# Reading the interface between a minibinder and an Rrf2 regulator

The target is an Rrf2 family transcriptional regulator from Candidatus Shapirobacteria, possibly a single domain of it: MITISKKVEYSIELLSFLIKTGDKAVSLMEVSKKTGLPYRFLGQVAIDLRKGGIVEGREGKMGGYLLMKGWKDKTLFDLLTALGENKGMVKCLGLGEKCSRENGCKMRNIWQKLEMDFLNDLKKIKLNEI

The starting binder has 65 residues: SAKRFLLRIMAIIFNLPPEVYEELRKLIEAGDKEEARKVLRKFAKNKPPEVAEKAEKYLEYVFAA

Here is the predicted structure of the unmutated complex.
Amino acid sequence: MITISKKVEYSIELLSFLIKTGDKAVSLMEVSKKTGLPYRFLGQVAIDLRKGGIVEGREGKMGGYLLMKGWKDKTLFDLLTALGENKGMVKCLGLGEKCSRENGCKMRNIWQKLEMDFLNDLKKIKLNEI
Amino acid sequence: SAKRFLLRIMAIIFNLPPEVYEELRKLIEAGDKEEARKVLRKFAKNKPPEVAEKAEKYLEYVFAA
């Protein structure tokens, strides 16, 4: 099973909002009010996206966040990497979040292959295609 | 939602026509896995077997999400 964290979901909603806004900086409070997304989580996401070169911050009264120049060259894999979400997305079906077997688990190798294949697919998808 | 995100990824990877995407979206929202599988198989009928298999795998991801 592929698990998509709320952090990834929130980041996509934030990016969608910034894409619609264009070159204008938007405060996270405004994003929270218009989307209903939790303000605290938006703060964490915005920090990660800035460090990953996807958004930039602007200071001042009309400050906030906007998309970094060149954001269209970034992929979904770049997004997940910036968020620290580029691993642990696949879970064993019927075994809970982790395989109960430790060293030598055959199912772990299968899940790692599935995760790698999924992540490789994300390297082919640009952020502006979402 | 995770389901919408995975369906959008699927649509891009497999180049789903808009009408197929919308039909799948409605069936996924209705929880109709068997009808969604039928729609996907009809779309994938002319695709290489490895593409068709991968597409069905993604549909499983969507319903499990």

The site combines the target's N-terminal loop (Met1, Ile2, Ile4) with a hydrophobic surface that includes Ile12, Leu76, Leu114, Phe118, Leu122 and Ile125. Two acidic target residues, Asp121 and Glu129, accompany them. The binder meets this site with helices 1 and 4.

Structures and outcomes alike come from a computer prediction and its scoring of the interface, and nothing here is measured in a laboratory. Each candidate is compared with its parent, the best design so far. All changes are in the binder.

## The hydrophobic centre and its rim

Candidate 1 is Arg8Lys/Ile9Phe. In the parent, Arg8 hydrogen-bonds to the backbone of target Glu129, and Ile9 nestles among target Leu76, Phe118, Leu122 and Ile125. Computed binding goes down sharply. The complex cannot be modelled with confidence, so there are no new contacts to read. A phenyl ring may be too bulky for the space around Ile9, and lysine may not reproduce arginine's hydrogen bond.

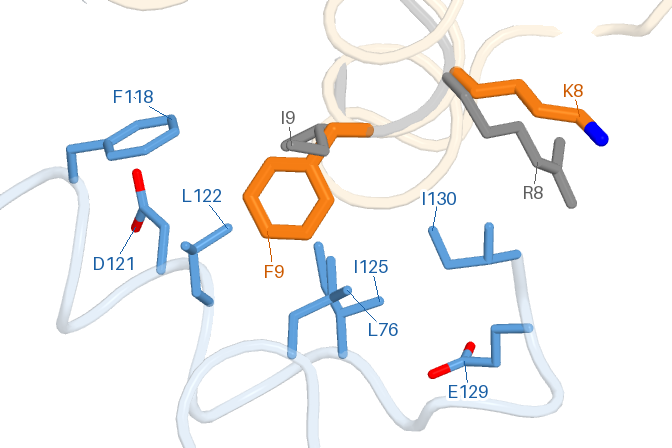
Arg8Lys/Ile9Phe is overlaid on the parent's pose, with old side chains gray, new ones orange, and target residues, including Leu76, Phe118 and Glu129, blue. Dashes in these pictures mark polar contacts in a single prediction; the discussion ignores those that don't recur across predictions.

Candidate 2, Ile13Arg/Tyr61Met, alters both helices. Ile13 on helix 1 lies against target Asp121 and Ile125, while Tyr61 on helix 4 touches target Ile2. The pair is predicted to be harmful. Arg13 forms a salt bridge with Asp121 but leaves Ile125, and Met61 keeps Ile2 while adding target Phe118. The salt bridge may not repay the cost of stripping water from arginine, although neither change is tested alone.

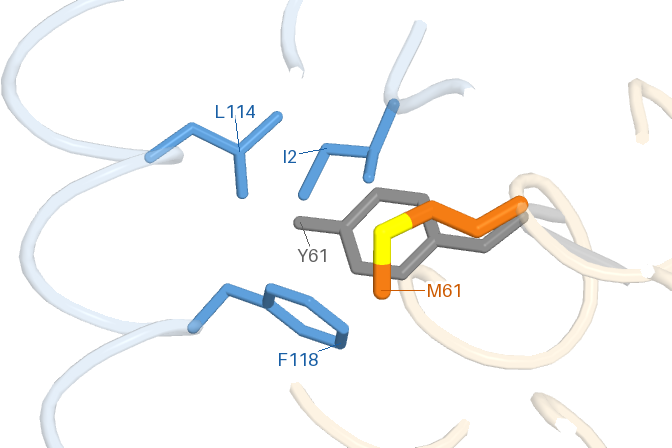
Tyr61Met is shown with target Ile2, Leu114 and Phe118.

In candidate 3, Leu6Phe/Tyr58Ala, both old residues touch target Phe118. Leu6 also meets target Ile4, and Tyr58 hydrogen-bonds to target Asp121. This candidate is far inferior by the score, and its placement is uncertain. Alanine has neither tyrosine's ring nor its hydroxyl, so it probably sacrifices packing and a hydrogen bond together. The larger residue at position 6 may contribute too.

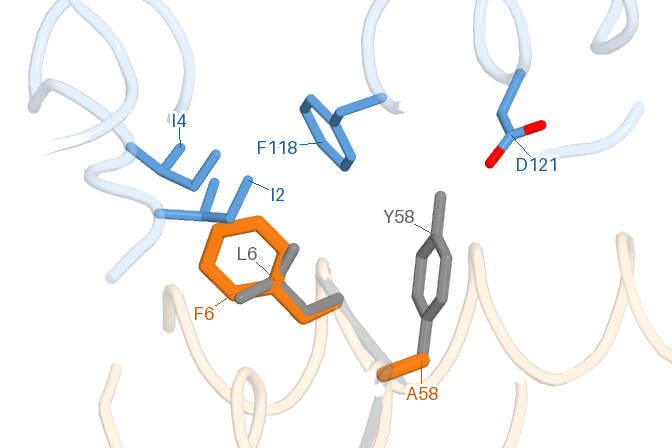
Leu6Phe/Tyr58Ala is superimposed on the parent's pose beside target Ile2, Ile4, Phe118 and Asp121.

Candidate 4 carries Ile12Val/Ala64Met. The binder's Ile12 rests on target Ile125 and Glu129, and Ala64, at the end of helix 4, touches target Met1. The modelled interaction gets weaker. Val12 keeps both partners, but Met64 meets target Leu93 in place of Met1, and binder Leu6 loses target Ile4. The longer side chain may disturb the fit against the target's N-terminal loop, or valine may simply bury less surface.

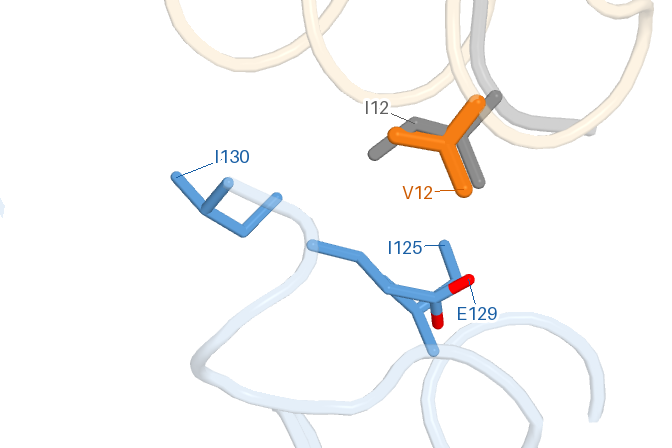
Ile12Val appears with target Ile125, Glu129 and Ile130.

Candidate 5, Arg8Glu/Ile9Val, revisits the arginine that bonds to target Glu129 and the isoleucine in the hydrophobic centre. It is predicted to be very harmful, and no reliable arrangement emerges. Glutamate cannot donate arginine's hydrogen bond and brings negative charge near Glu129, while valine may underfill the centre. Since positions 8 and 9 again change together, their effects remain entangled.

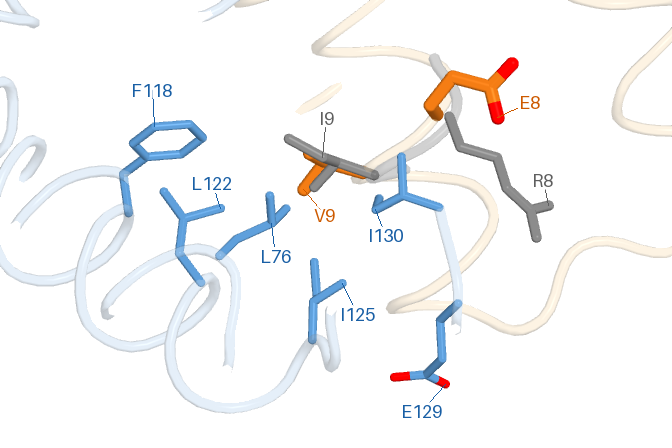
Arg8Glu/Ile9Val is drawn with target Leu76, Phe118, Leu122, Ile125 and Glu129.

## Beside target Asp121

Candidate 6 is Ile13Val/Glu60Leu. Ile13 touches target Asp121 and Ile125, whereas Glu60 on helix 4 has no lasting contact with the target. Computed binding goes up, and this candidate becomes the parent. Val13 touches only Asp121, Leu60 still has no regular partner, and binder Phe5 gains target Val8. A smaller residue at 13 may let helix 1 settle more comfortably, while leucine could stabilize helix 4. Both changes carry forward.

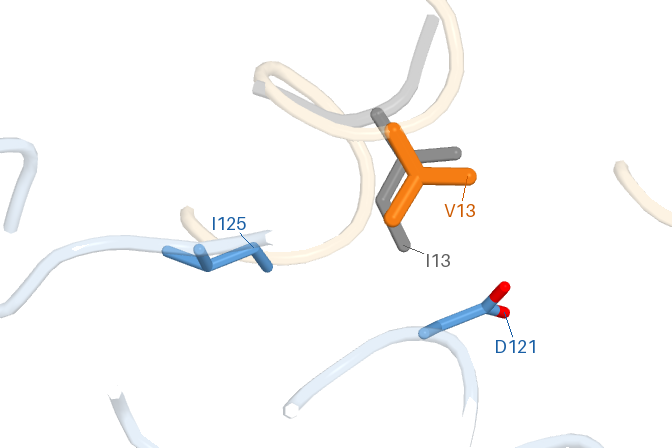
Ile13Val is shown beside target Asp121 and Ile125.

Candidate 7, Val13Trp/Lys54Tyr, replaces two neighbours of target Asp121. Val13 leans on it, and Lys54 on helix 4 forms a salt bridge with it. The modelled interaction gets much weaker, leaving no trustworthy geometry. Tyrosine cannot supply the positive charge, and tryptophan probably needs more room than this spot offers.

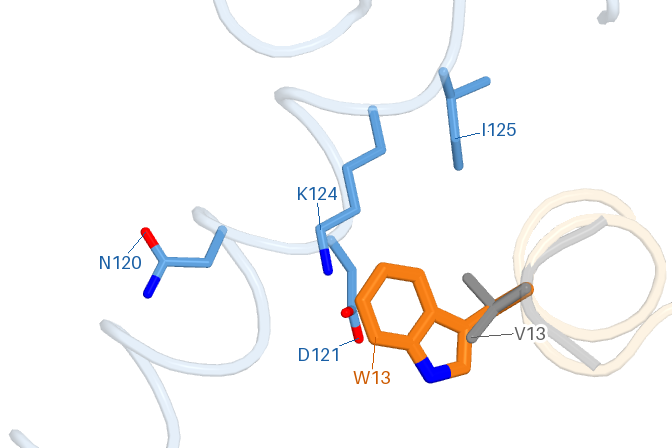
Val13Trp is overlaid on the parent's pose near target Asn120, Asp121, Lys124 and Ile125.

## Helix 1 and the target's N-terminal region

Candidate 8 introduces Ala2Lys/Phe5Trp. Ala2 touches target Ile4, and Phe5 spans target Ile4, Val8, Ile12 and Leu76. By the score, the result is far inferior. Lys2 now lies against target Glu9, and Trp5 retains only target Ile12. Both positions have left Ile4, suggesting that the larger side chains fit this hydrophobic patch poorly.

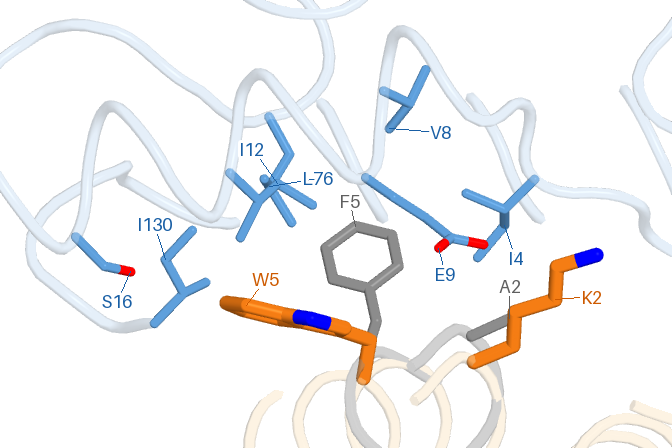
Ala2Lys/Phe5Trp appears among target Ile4, Val8, Glu9, Ile12 and Leu76.

Candidate 9, Ala2Gly/Phe5Val, shrinks the same two neighbours of target Ile4. It is predicted to be harmless but brings no clear gain, so the parent stays. Val5 holds target Ile4 and Ile12, giving up Val8 and Leu76, and binder Ile9 loses target Ile125. Meanwhile, binder Ser1 and Gly2 make backbone hydrogen bonds to target Glu9. These may offset the lost packing. At least alongside glycine, position 5 does not need a ring.

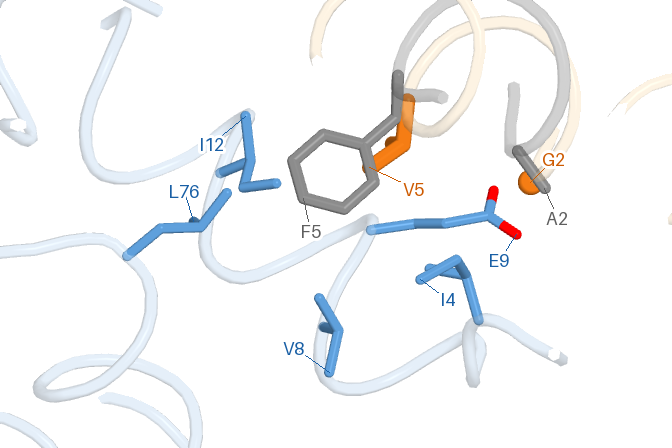
Ala2Gly/Phe5Val is drawn with target Ile4, Val8, Glu9, Ile12 and Leu76.

Candidate 10 is Lys3Arg/Val13Ile. Lys3 has no consistent target partner, and Val13 touches target Asp121. Computed binding goes down. Ile13 regains target Ile125, binder Ile12 adds target Ile130, and binder Tyr61 adds target Leu114, while binder Phe5 loses target Val8. Extra contacts thus need not improve a prediction. Together with candidate 6, this suggests that valine suits position 13 better than isoleucine, though each comparison includes a second change.

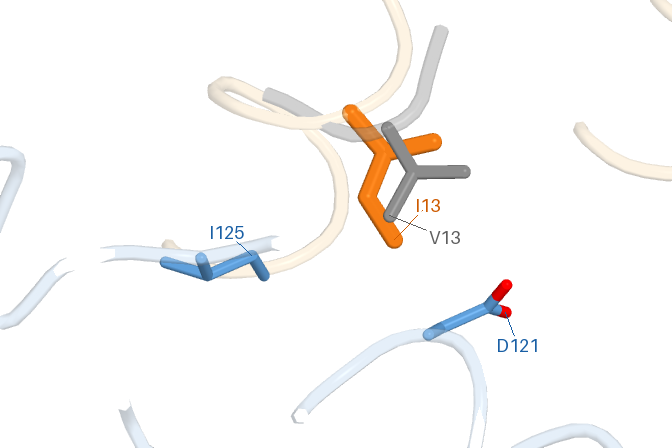
Val13Ile is shown with target Asp121 and Ile125.

Candidate 11, Ala2His/Ala64Phe, enlarges the alanines that touch target Ile4 and Met1, respectively. The combination is predicted to be strongly harmful. His2 stays on Ile4 and hydrogen-bonds to its backbone, while Phe64 moves to target Trp111. Binder Tyr58 adds packing against target Asp121, and binder Tyr61 meets target Leu114 and bonds to its backbone. However, binder Phe5 loses target Leu76, and binder Arg8 loses its bond to target Glu129. Bulk at the ends may shift the binder away from these more useful contacts.

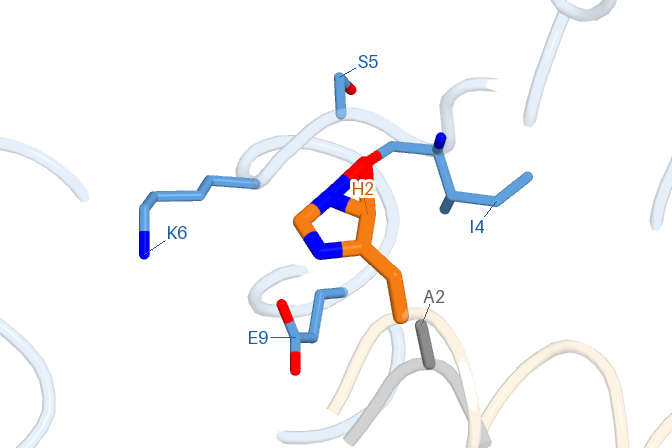
Ala2His appears beside target Ile4, Ser5, Lys6 and Glu9.

Candidate 12, Val13Glu/Ala64Asp, places acids where the parent touches target Asp121 and Met1. Computed binding falls steeply, and the prediction cannot place the binder reliably. Repulsion between Glu13 and target Asp121 is a plausible cause, and aspartate is an unpromising partner for a methionine side chain.

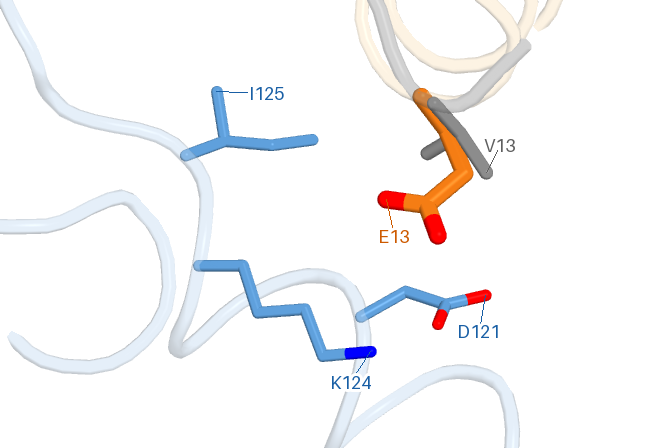
Val13Glu is drawn with target Asp121, Lys124 and Ile125.

Candidate 13 is Phe5Glu/Val13His. Phe5 covers the patch around target Ile4, Ile12 and Leu76, and Val13 adjoins target Asp121. The modelled interaction gets far weaker, with no dependable structure to inspect. Putting a carboxylate against nonpolar side chains is probably costly, and histidine may fit less well than valine.

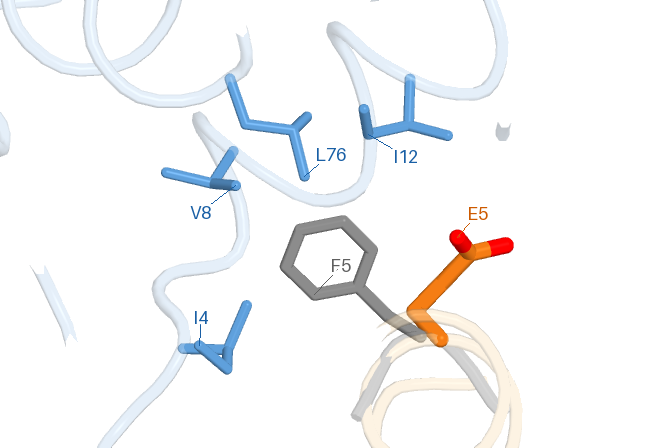
Phe5Glu is superimposed on the parent's pose with target Ile4, Val8, Ile12 and Leu76.

## The binder's C-terminus

Candidate 14 combines Tyr61Met/Ala65Gln. Tyr61 touches target Ile2, while Ala65, just beyond helix 4, makes no persistent target contact. This candidate is superior by the score and becomes the parent, carrying both changes forward. Met61 contacts target Ile2 and Phe118. Gln65 hydrogen-bonds to the backbone of target Ile2 and Ile4 and also lies against Ile4. Elsewhere, binder Ala2 gains target Glu9, and binder Ile9 loses target Ile125.

Glutamine's amide can both donate and accept hydrogen bonds, which suits an exposed loop backbone. Met61 makes the same contacts in the inferior candidate 2, so Gln65 is a tempting explanation. Yet Arg13 could be masking a benefit of methionine there, and the credit stays with the pair.

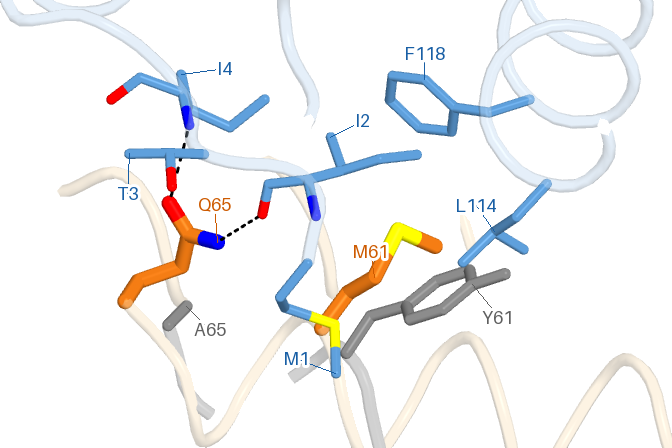
Tyr61Met/Ala65Gln is shown with target Met1 through Ile4, Leu114 and Phe118.

## Along the contact face of helix 1

Candidate 15 is Ile12Lys/Val13His. Binder Ile12 touches target Ile125 and Glu129, and Val13 touches target Asp121. Computed binding goes down. Both new residues keep those partners, and Lys12 adds a salt bridge to Glu129. However, binder Arg8 loses its bond to the Glu129 backbone, and binder Ile9 trades target Phe118 for Ile125. The helix may be shifting toward the rim at the expense of the centre.

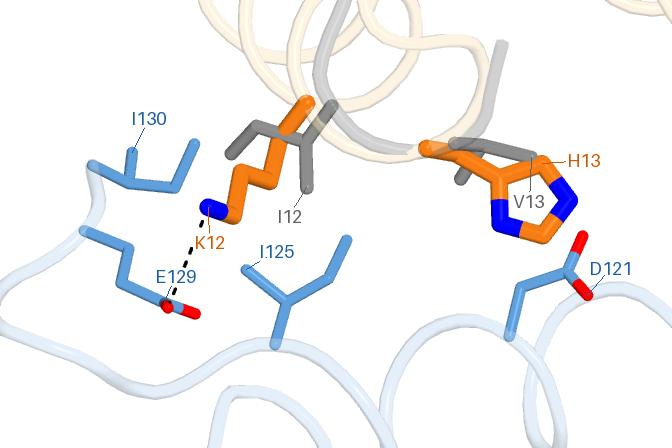
Ile12Lys/Val13His appears with target Asp121, Ile125, Glu129 and Ile130.

Candidate 16 carries Phe5Asp/Leu6Phe. In this parent, Phe5 touches target Ile4, Ile12 and Leu76, and Leu6 touches target Ile4 and Phe118. The changes are predicted to be harmful. Asp5 keeps only target Ile12, while Phe6 holds its partners and adds target Ile2. Binder Ala2, Lys57 and Met61 lose target Glu9, Leu114 and Phe118, respectively. Aspartate probably covers the hydrophobic patch poorly, and the new ring may crowd Met61.

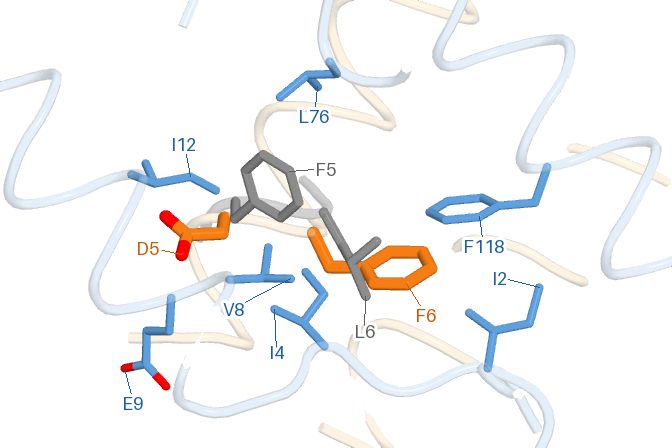
Phe5Asp/Leu6Phe is drawn with target Ile2, Ile4, Ile12, Leu76 and Phe118.

## The whole interface

The best design is candidate 14, which carries Ile13Val/Glu60Leu/Tyr61Met/Ala65Gln. It is far superior to the start by the score, and its interface is predicted with confidence.

Its sequence is: SAKRFLLRIMAIVFNLPPEVYEELRKLIEAGDKEEARKVLRKFAKNKPPEVAEKAEKYLLMVFAQ

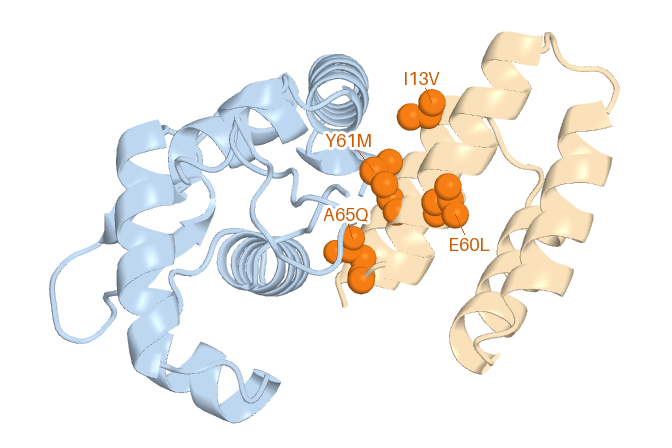
The final complex shows the target in pale blue and the binder in pale orange, with side chains that differ from the start as orange spheres.

The predictions favor a hydrophobic face on helix 1, with binder Phe5, Leu6, Ile9 and Ile12 covering target Ile4, Leu76, Phe118, Leu122 and Ile125. Valine is tolerated at position 5 when paired with Gly2. Around this face, the best design keeps Arg8 for the backbone of target Glu129, and Lys54 and Tyr58 for target Asp121. It also uses flexible, nonpolar Met61 and the amide of Gln65 to engage the target's N-terminal loop.

Because the changes come in pairs, preferences at single positions remain inferences. Within that limit, the predictions favor small residues at binder positions 2 and 64 and a compact valine at 13. They argue against bulk at those three positions, acids at 5, 8, 13 or 64, and new rim contacts that cost packing in the hydrophobic centre.